Researcher: How does an antibody grip a patch where aromatic side chains sit among acids and lysines, covering the greasy parts without stranding the charges? That is the problem posed by this heavy-metal-associated domain-containing protein from Gammaproteobacteria.

The target sequence is MQHFDLKGLTCGHCVRAVTDAIKKLDENAEVDINLATGKMTVVSELPATEIVKAVFAEGYEAYEVK

The starting Fv is VH: QVQLQQPGAEVVKPGASVRLSCKASGYTSDEYSMNWVKQRPGQGLEWIGNIYPFLDIVNHNEKFKSKATLTADTSSSTAYMQLSSLTSDDSAVYYCARAEYGDNPFEYWGQGTTLTVSS VL: DVQMTQSPASLSVSVGETVTITCRASENINNRVAWYQQKQGKSPQLLVYAASNLAAGVPSRFSGSGSGTQYSLKINSLQSEDFGSYYCQHTGLKSSTFGSGTKLEIK

Here is the predicted structure of the unmutated complex.
Amino acid sequence: MQHFDLKGLTCGHCVRAVTDAIKKLDENAEVDINLATGKMTVVSELPATEIVKAVFAEGYEAYEVK
Amino acid sequence: QVQLQQPGAEVVKPGASVRLSCKASGYTSDEYSMNWVKQRPGQGLEWIGNIYPFLDIVNHNEKFKSKATLTADTSSSTAYMQLSSLTSDDSAVYYCARAEYGDNPFEYWGQGTTLTVSS
Amino acid sequence: DVQMTQSPASLSVSVGETVTITCRASENINNRVAWYQQKQGKSPQLLVYAASNLAAGVPSRFSGSGSGTQYSLKINSLQSEDFGSYYCQHTGLKSSTFGSGTKLEIK
């Protein structure tokens, strides 16, 4: 399970956009985003950098919690 | 501390290409952007584009999209900008500037390379 | 892309005066603004980031303010070393835009 801090997400459409972007790369990914806290967890074989890139492409920032 | 080293001057002929370098030294995180900025004599600052090497992402100011090619070699901590089809309008000082990943400011600047395009 | 409209283009002022430089963004940029000082023949140096945070080593006579589309840099009690050019910048993730600059000259 990989953990990220998200910046720039303010709405449910943003949560859906980020989730869909990650699942486009790994359709079996499990993505959980808490909009109130800005915390995201991802269960996926994707490297953390690919997840960050997918979020970047949607116009948001993801910071891996290591 | 981070320092950015650039060659001081480059002289090239119109129509040619040139590759400008920016070598980082000192301890740094790999989560950063390297930015390129143009300044003609007596003029203001123009952002050309950036590269996020750890993400392999490049962004351009649309004005420079066909003019500038940005690359990086993370093993040597060096960023490059290639400028193509040079004209006298490309004569300027070119800075590299480093920012932490995110919407952060350009905290570190190179001293600039003065490019002269001369026939 | 965000446009940054900086004013004034130049100022002629005396040591000890207070100066305010402004930037207007074409859209709300959520305090993603930096300010730089550039002395002639030198690289720009960061003064302010995130609209109001002073960079390390910057004298307290410098301050940044603003929100939304309107931002300002203020220099209280101008010193002789403060003459030069000043630039605002929108610090975007995928793009960045500098204001056109303000040349601060001795009167």

Modeller: All structures and outcomes here are computed, and none is measured. Numbering runs sequentially along each chain; binder residues carry VH or VL, and the rest are the target's. Initially, VH Y52, VH I57, VL L93 and VL K94 surround helix residue F56, while VH Y101 reaches strand residue Y63. The best design so far is the template for each variant.

Researcher: What does VH V58I/G102I with VL L93V do?

Modeller: Predicted affinity decreases sharply, with no reliable pose. VH V58 has no steady contact, VH G102 skims E61 and Y63, and VL L93 rests against F56 and E61. Isoleucine may crowd the glycine's place in CDR-H3, but no swap is isolated.

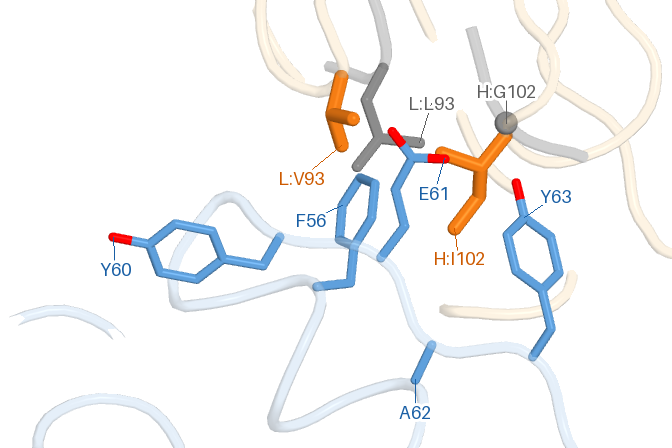
VL L93V and VH G102I near F56, E61 and Y63, with old side chains gray, new ones orange and target residues blue. The close-ups each come from a single predicted structure, whose polar contacts are dashed; the description keeps to bonds found in a majority of the models.

Researcher: And VH E31Y/Y101W with VL L93V?

Modeller: Predicted affinity decreases, and the pose is uncertain. VH E31 only grazes K66, whereas VH Y101 touches V52, F56 and Y63 and hydrogen-bonds to the A62 backbone. What the larger rings do instead is unresolved.

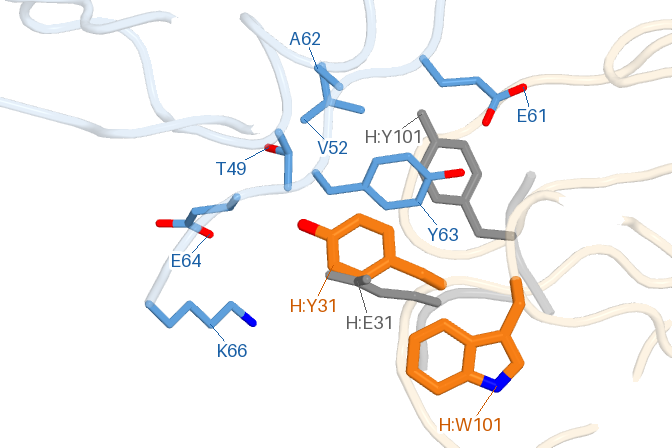
VH Y101W/E31Y, laid onto the template's pose, near V52, A62, Y63 and K66.

Researcher: What about VH F54S/N59Y with VL K94V?

Modeller: There is a large decrease in predicted affinity, and no dependable placement. The VH positions are marginal, but VL K94 in CDR-L3 hydrogen-bonds to the F56 and A57 backbone. Valine's side chain cannot donate such bonds, which may matter.

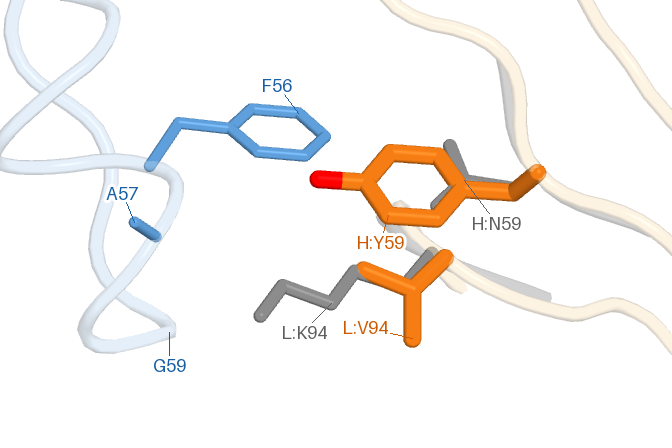
VL K94V and VH N59Y, laid onto the template's pose, near F56 and A57.

Researcher: Take VH E31R with VL V33L.

Modeller: Predicted affinity increases, making this the template. In CDR-H1, arginine replaces a nearly idle glutamate, forms a salt bridge with D5 and lies against Y63. The pose shifts: VH L55 gains Y63, VH Y101 gains K7, and VL L93 gains G59. VL 33 has no steady contact either way, so arginine is the likelier cause, though unproven.

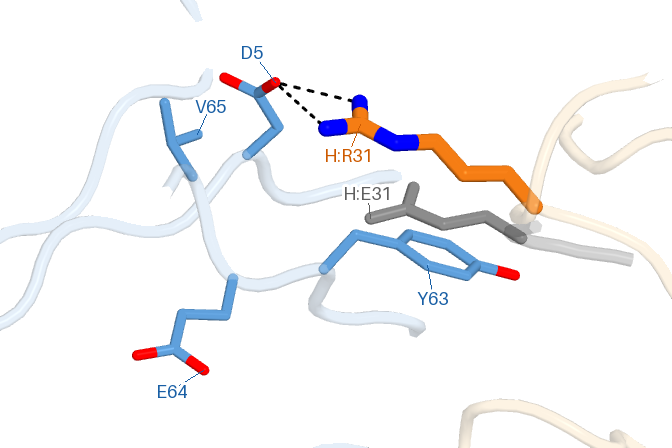
VH E31R near D5 and Y63, with the old binder laid onto the new pose.

Researcher: How does VH N104K with VL L93H/K94F fare?

Modeller: Predicted affinity decreases steeply, leaving the pose in doubt. VH N104 has no steady contact, but VL L93 covers F56 and G59 through E61, and VL K94 bonds to the A57 backbone. Rings may fit poorly here, and phenylalanine lacks lysine's amine.

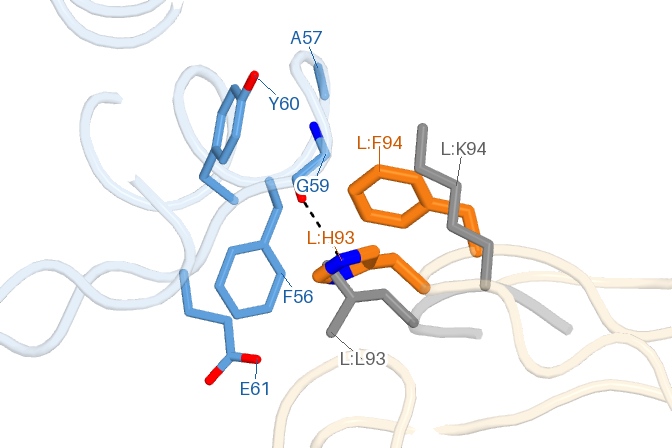
VL L93H/K94F near F56, A57, G59 and E61.

Researcher: And VH Y52R/D56E/I57R in CDR-H2?

Modeller: A large decrease in predicted affinity results, without a credible pose. VH Y52 and VH I57 both cover F56, and VH I57 also meets K53, which VH D56 just brushes. Arginines would plausibly put unwelcome positive charge beside that ring and lysine.

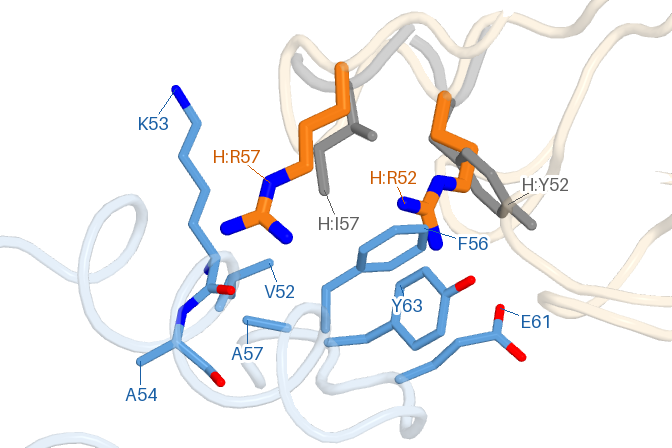
VH Y52R/I57R, laid onto the template's pose, near K53 and F56.

Researcher: What happens with VH R31Y/A99R?

Modeller: Predicted affinity decreases greatly. VH R99 in CDR-H3 forms a salt bridge with E61, where alanine had no steady contact. However, VH Y31 touches V52 and Y63 and gives up D5, while VH L55 trades Y63 for K53. The new bridge apparently cannot offset these changes.

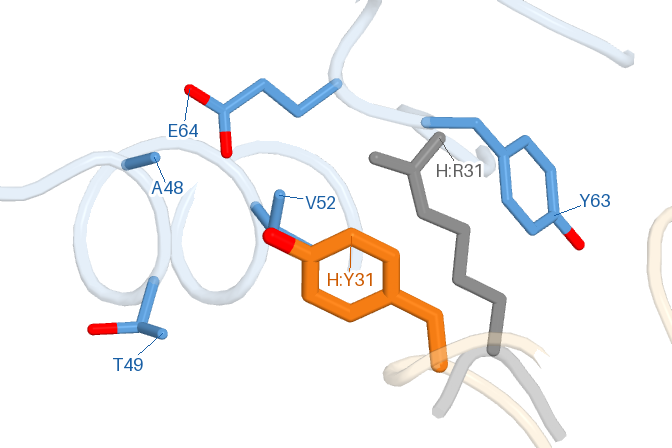
VH R31Y near V52 and Y63, with the old binder laid onto the new pose.

Researcher: Consider VH L55S/Y101W with VL L93G.

Modeller: Predicted affinity decreases. VH W101 keeps K7 and Y63 and adds D5 and L6. But VH S55 only skims V52 and Y63, and VL G93 loses leucine's hold around F56. Stripping that nonpolar cover probably outweighs the broader ring.

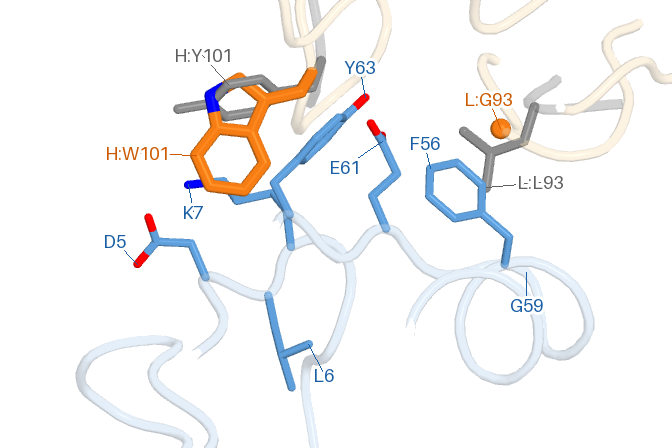
VH Y101W and VL L93G near D5, K7, F56 and Y63.

Researcher: What of VH Y52M/I57M/Y101K?

Modeller: The decrease in predicted affinity is large, and no convincing pose emerges. Flexible methionines replace a ring and a branched chain against F56, and lysine replaces the ring beside K7 and Y63. Lost shape and charge repulsion are both plausible.

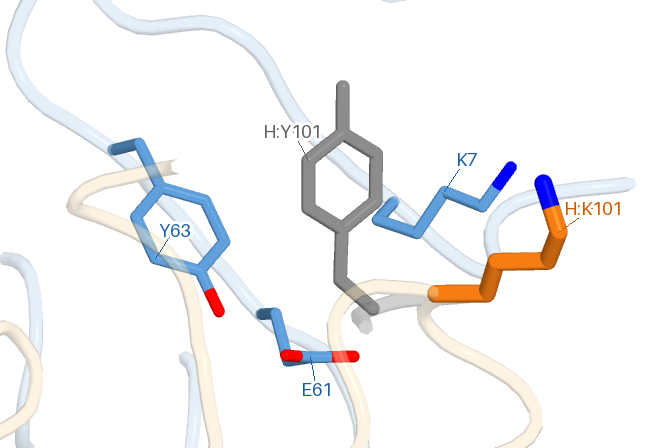
VH Y101K, laid onto the template's pose, near K7 and Y63.

Researcher: And VH D30S/R31E/Y101G?

Modeller: Predicted affinity decreases heavily, with the placement unresolved. VH D30 is peripheral, but glutamate reverses the charge that pairs with D5, and glycine removes the ring against K7 and Y63. Either could be costly.

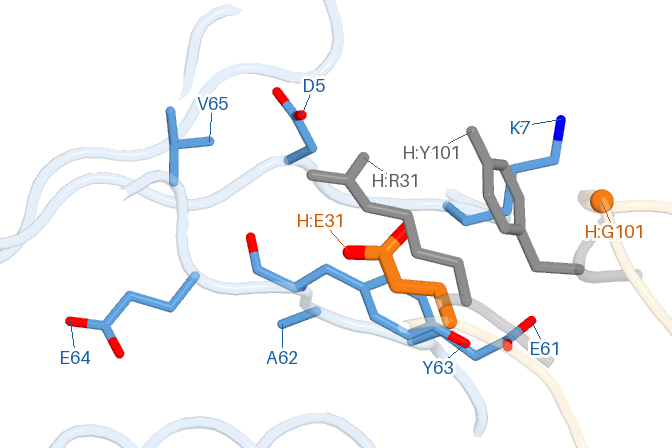
VH R31E/Y101G, laid onto the template's pose, near D5, K7 and Y63.

Researcher: How about VH D56G/N104D with VL K94L?

Modeller: Again predicted affinity decreases sharply, and the pose is unreliable. Both VH positions make little contact, so suspicion falls on losing the VL K94 bond to A57, although glycine could also loosen CDR-H2.

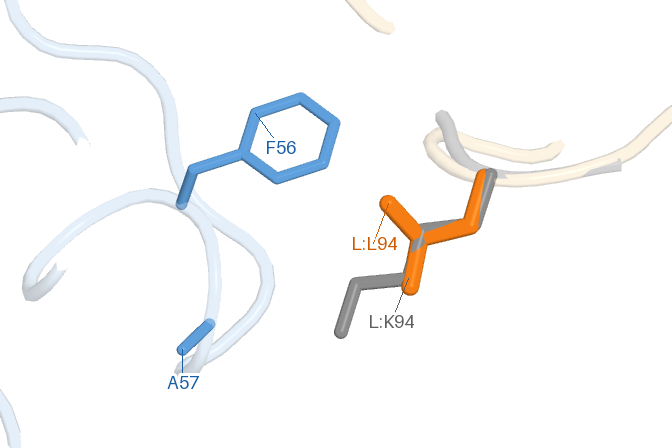
VL K94L, laid onto the template's pose, near F56 and A57.

Researcher: What follows from VH R31Y/I57L with VL L93V?

Modeller: A decrease in predicted affinity. VH Y31 again forfeits D5, VH L57 trades K53 for A57, and VL V93 keeps F56, G59 and E61 but misses Y60. VH Y101 also loses K7, suggesting a looser hold on the strands.

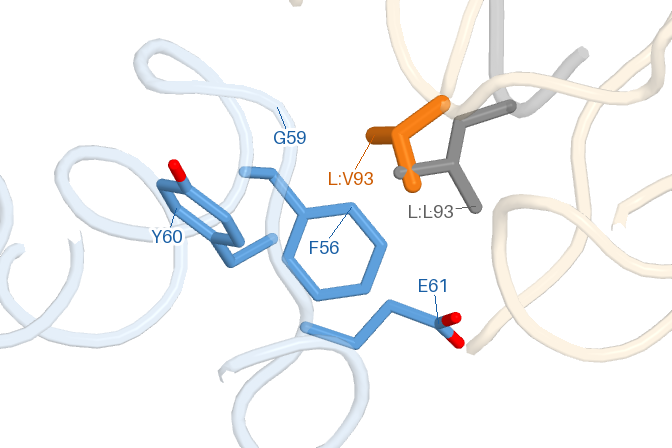
VL L93V near F56, G59, Y60 and E61.

Researcher: And VH A99R/Y101W with VL L93V?

Modeller: Predicted affinity increases, and this becomes the template. VH R99 pairs with E61, VH W101 spreads from K7 and Y63 onto D5, L6 and E61, and VL V93 retains leucine's contacts. F56 gains VH L55 but loses VL K94. Each swap has appeared in a losing variant, so context seems important: here VH R31 and VH L55 both remain. No single swap earns the credit.

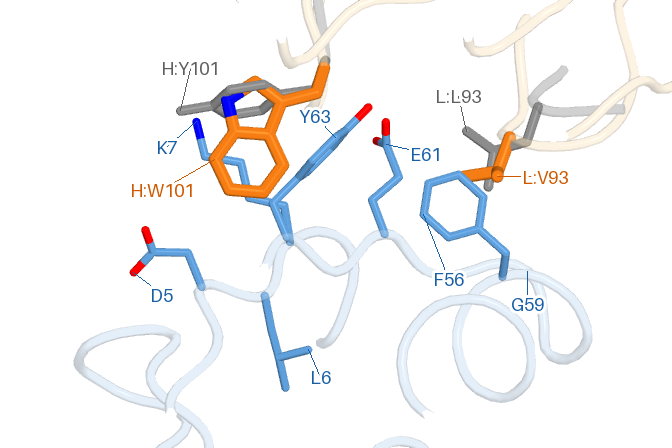
VL L93V and VH Y101W near D5, K7, F56, E61 and Y63.

Researcher: What does VH L55Y/I57W/G102D give?

Modeller: A steep decrease in predicted affinity, with no trustworthy pose. VH L55 and VH I57 lie against the helix, where large rings may clash. VH G102 bonds through its backbone to E61, which aspartate might repel.

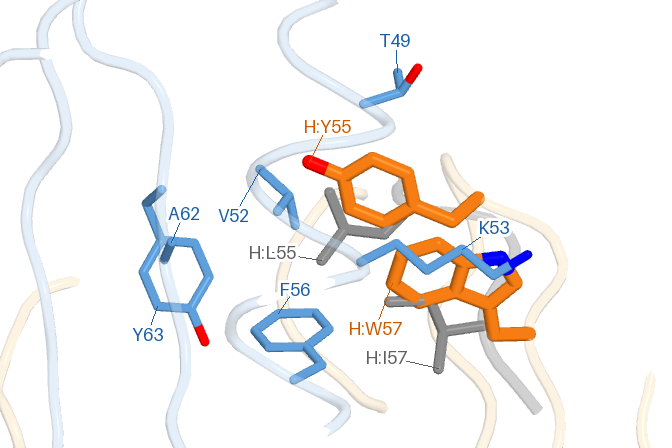
VH L55Y/I57W near V52, K53, F56 and Y63.

Researcher: And VH Y52F/L55S?

Modeller: Predicted affinity decreases substantially, and the pose is doubtful. VH 52 loses only a hydroxyl beside F56, whereas serine removes the leucine spanning V52, F56 and Y63. Both variants with VH L55S lose ground, which suggests that bulk matters.

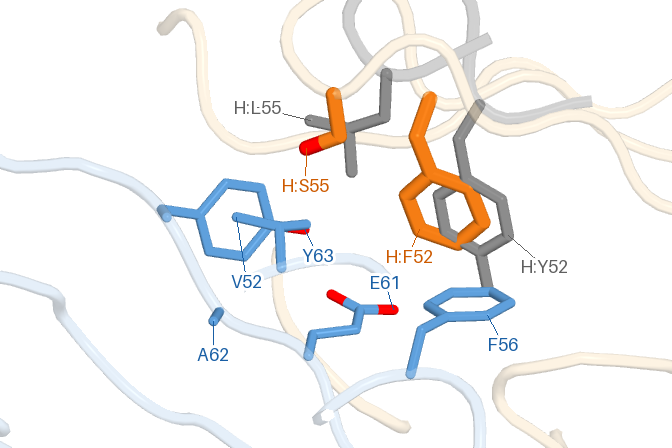
VH L55S/Y52F near V52, F56 and Y63.

Researcher: What about VH R31K/D56H with VL R32E?

Modeller: Predicted affinity decreases sharply. Yet VH K31 preserves the D5 salt bridge and Y63 contact, and the other swaps lose only faint touches with K53 and G8. The contacts do not explain so large a drop.

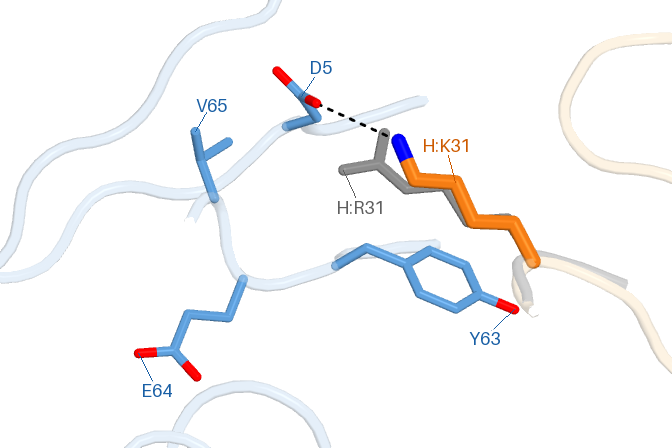
VH R31K near D5 and Y63.

Researcher: And VH R31W with VL V93N?

Modeller: The result is a large decrease in predicted affinity. VH W31 keeps Y63 but loses D5. VL N93 gains a hydrogen bond to the F56 backbone while releasing Y60 and E61. VH L55 also leaves Y63, and VH I57 leaves K53. New hydrogen bonds, including VH Y52 to E61, seemingly fail to compensate.

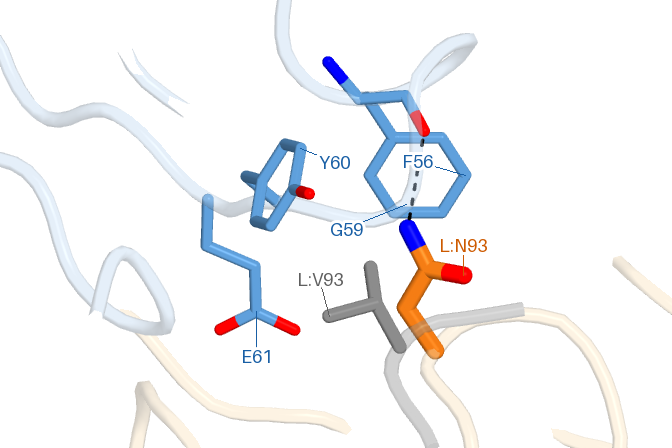
VL V93N near F56, G59, Y60 and E61.

Researcher: Which design comes out best overall?

Modeller: The one carrying VH E31R/A99R/Y101W and VL V33L/L93V. Its modelled interface is confident, and predicted affinity increases greatly over the start.

Its sequence is VH: QVQLQQPGAEVVKPGASVRLSCKASGYTSDRYSMNWVKQRPGQGLEWIGNIYPFLDIVNHNEKFKSKATLTADTSSSTAYMQLSSLTSDDSAVYYCARREWGDNPFEYWGQGTTLTVSS VL: DVQMTQSPASLSVSVGETVTITCRASENINNRLAWYQQKQGKSPQLLVYAASNLAAGVPSRFSGSGSGTQYSLKINSLQSEDFGSYYCQHTGVKSSTFGSGTKLEIK

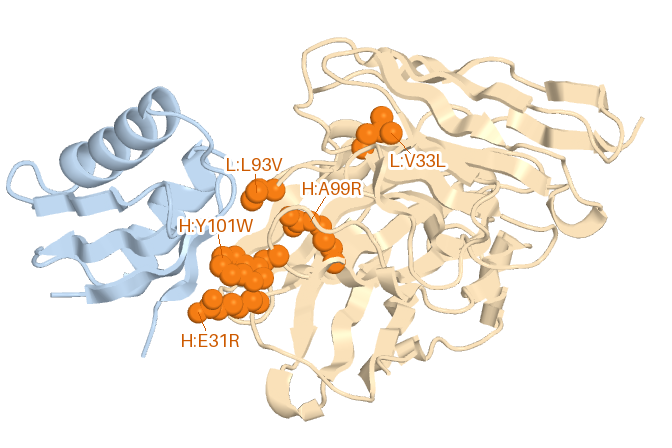
The final complex, with the target pale blue, the binder pale orange and changed side chains as orange spheres.

Researcher: So what does this target want from a binder?

Modeller: The predictions favor nonpolar cover for F56 and Y63, flanked by arginines: VH R31 for D5 and VH R99 for E61. They favor a broad ring, VH W101, across the strands, and VH Y52, VH L55, VH I57 and valine or leucine at VL 93 around F56. VH G102 and VH Y32 supply backbone hydrogen bonds to E61 and Y63, and VL K94 bonds to the A57 backbone.

They disfavor replacing VH R31, even with lysine, making VL 94 hydrophobic, enlarging VH G102, shrinking VH L55, or adding positive charge or bulky rings at VH 57. Since swaps always come in groups, these preferences remain inferences.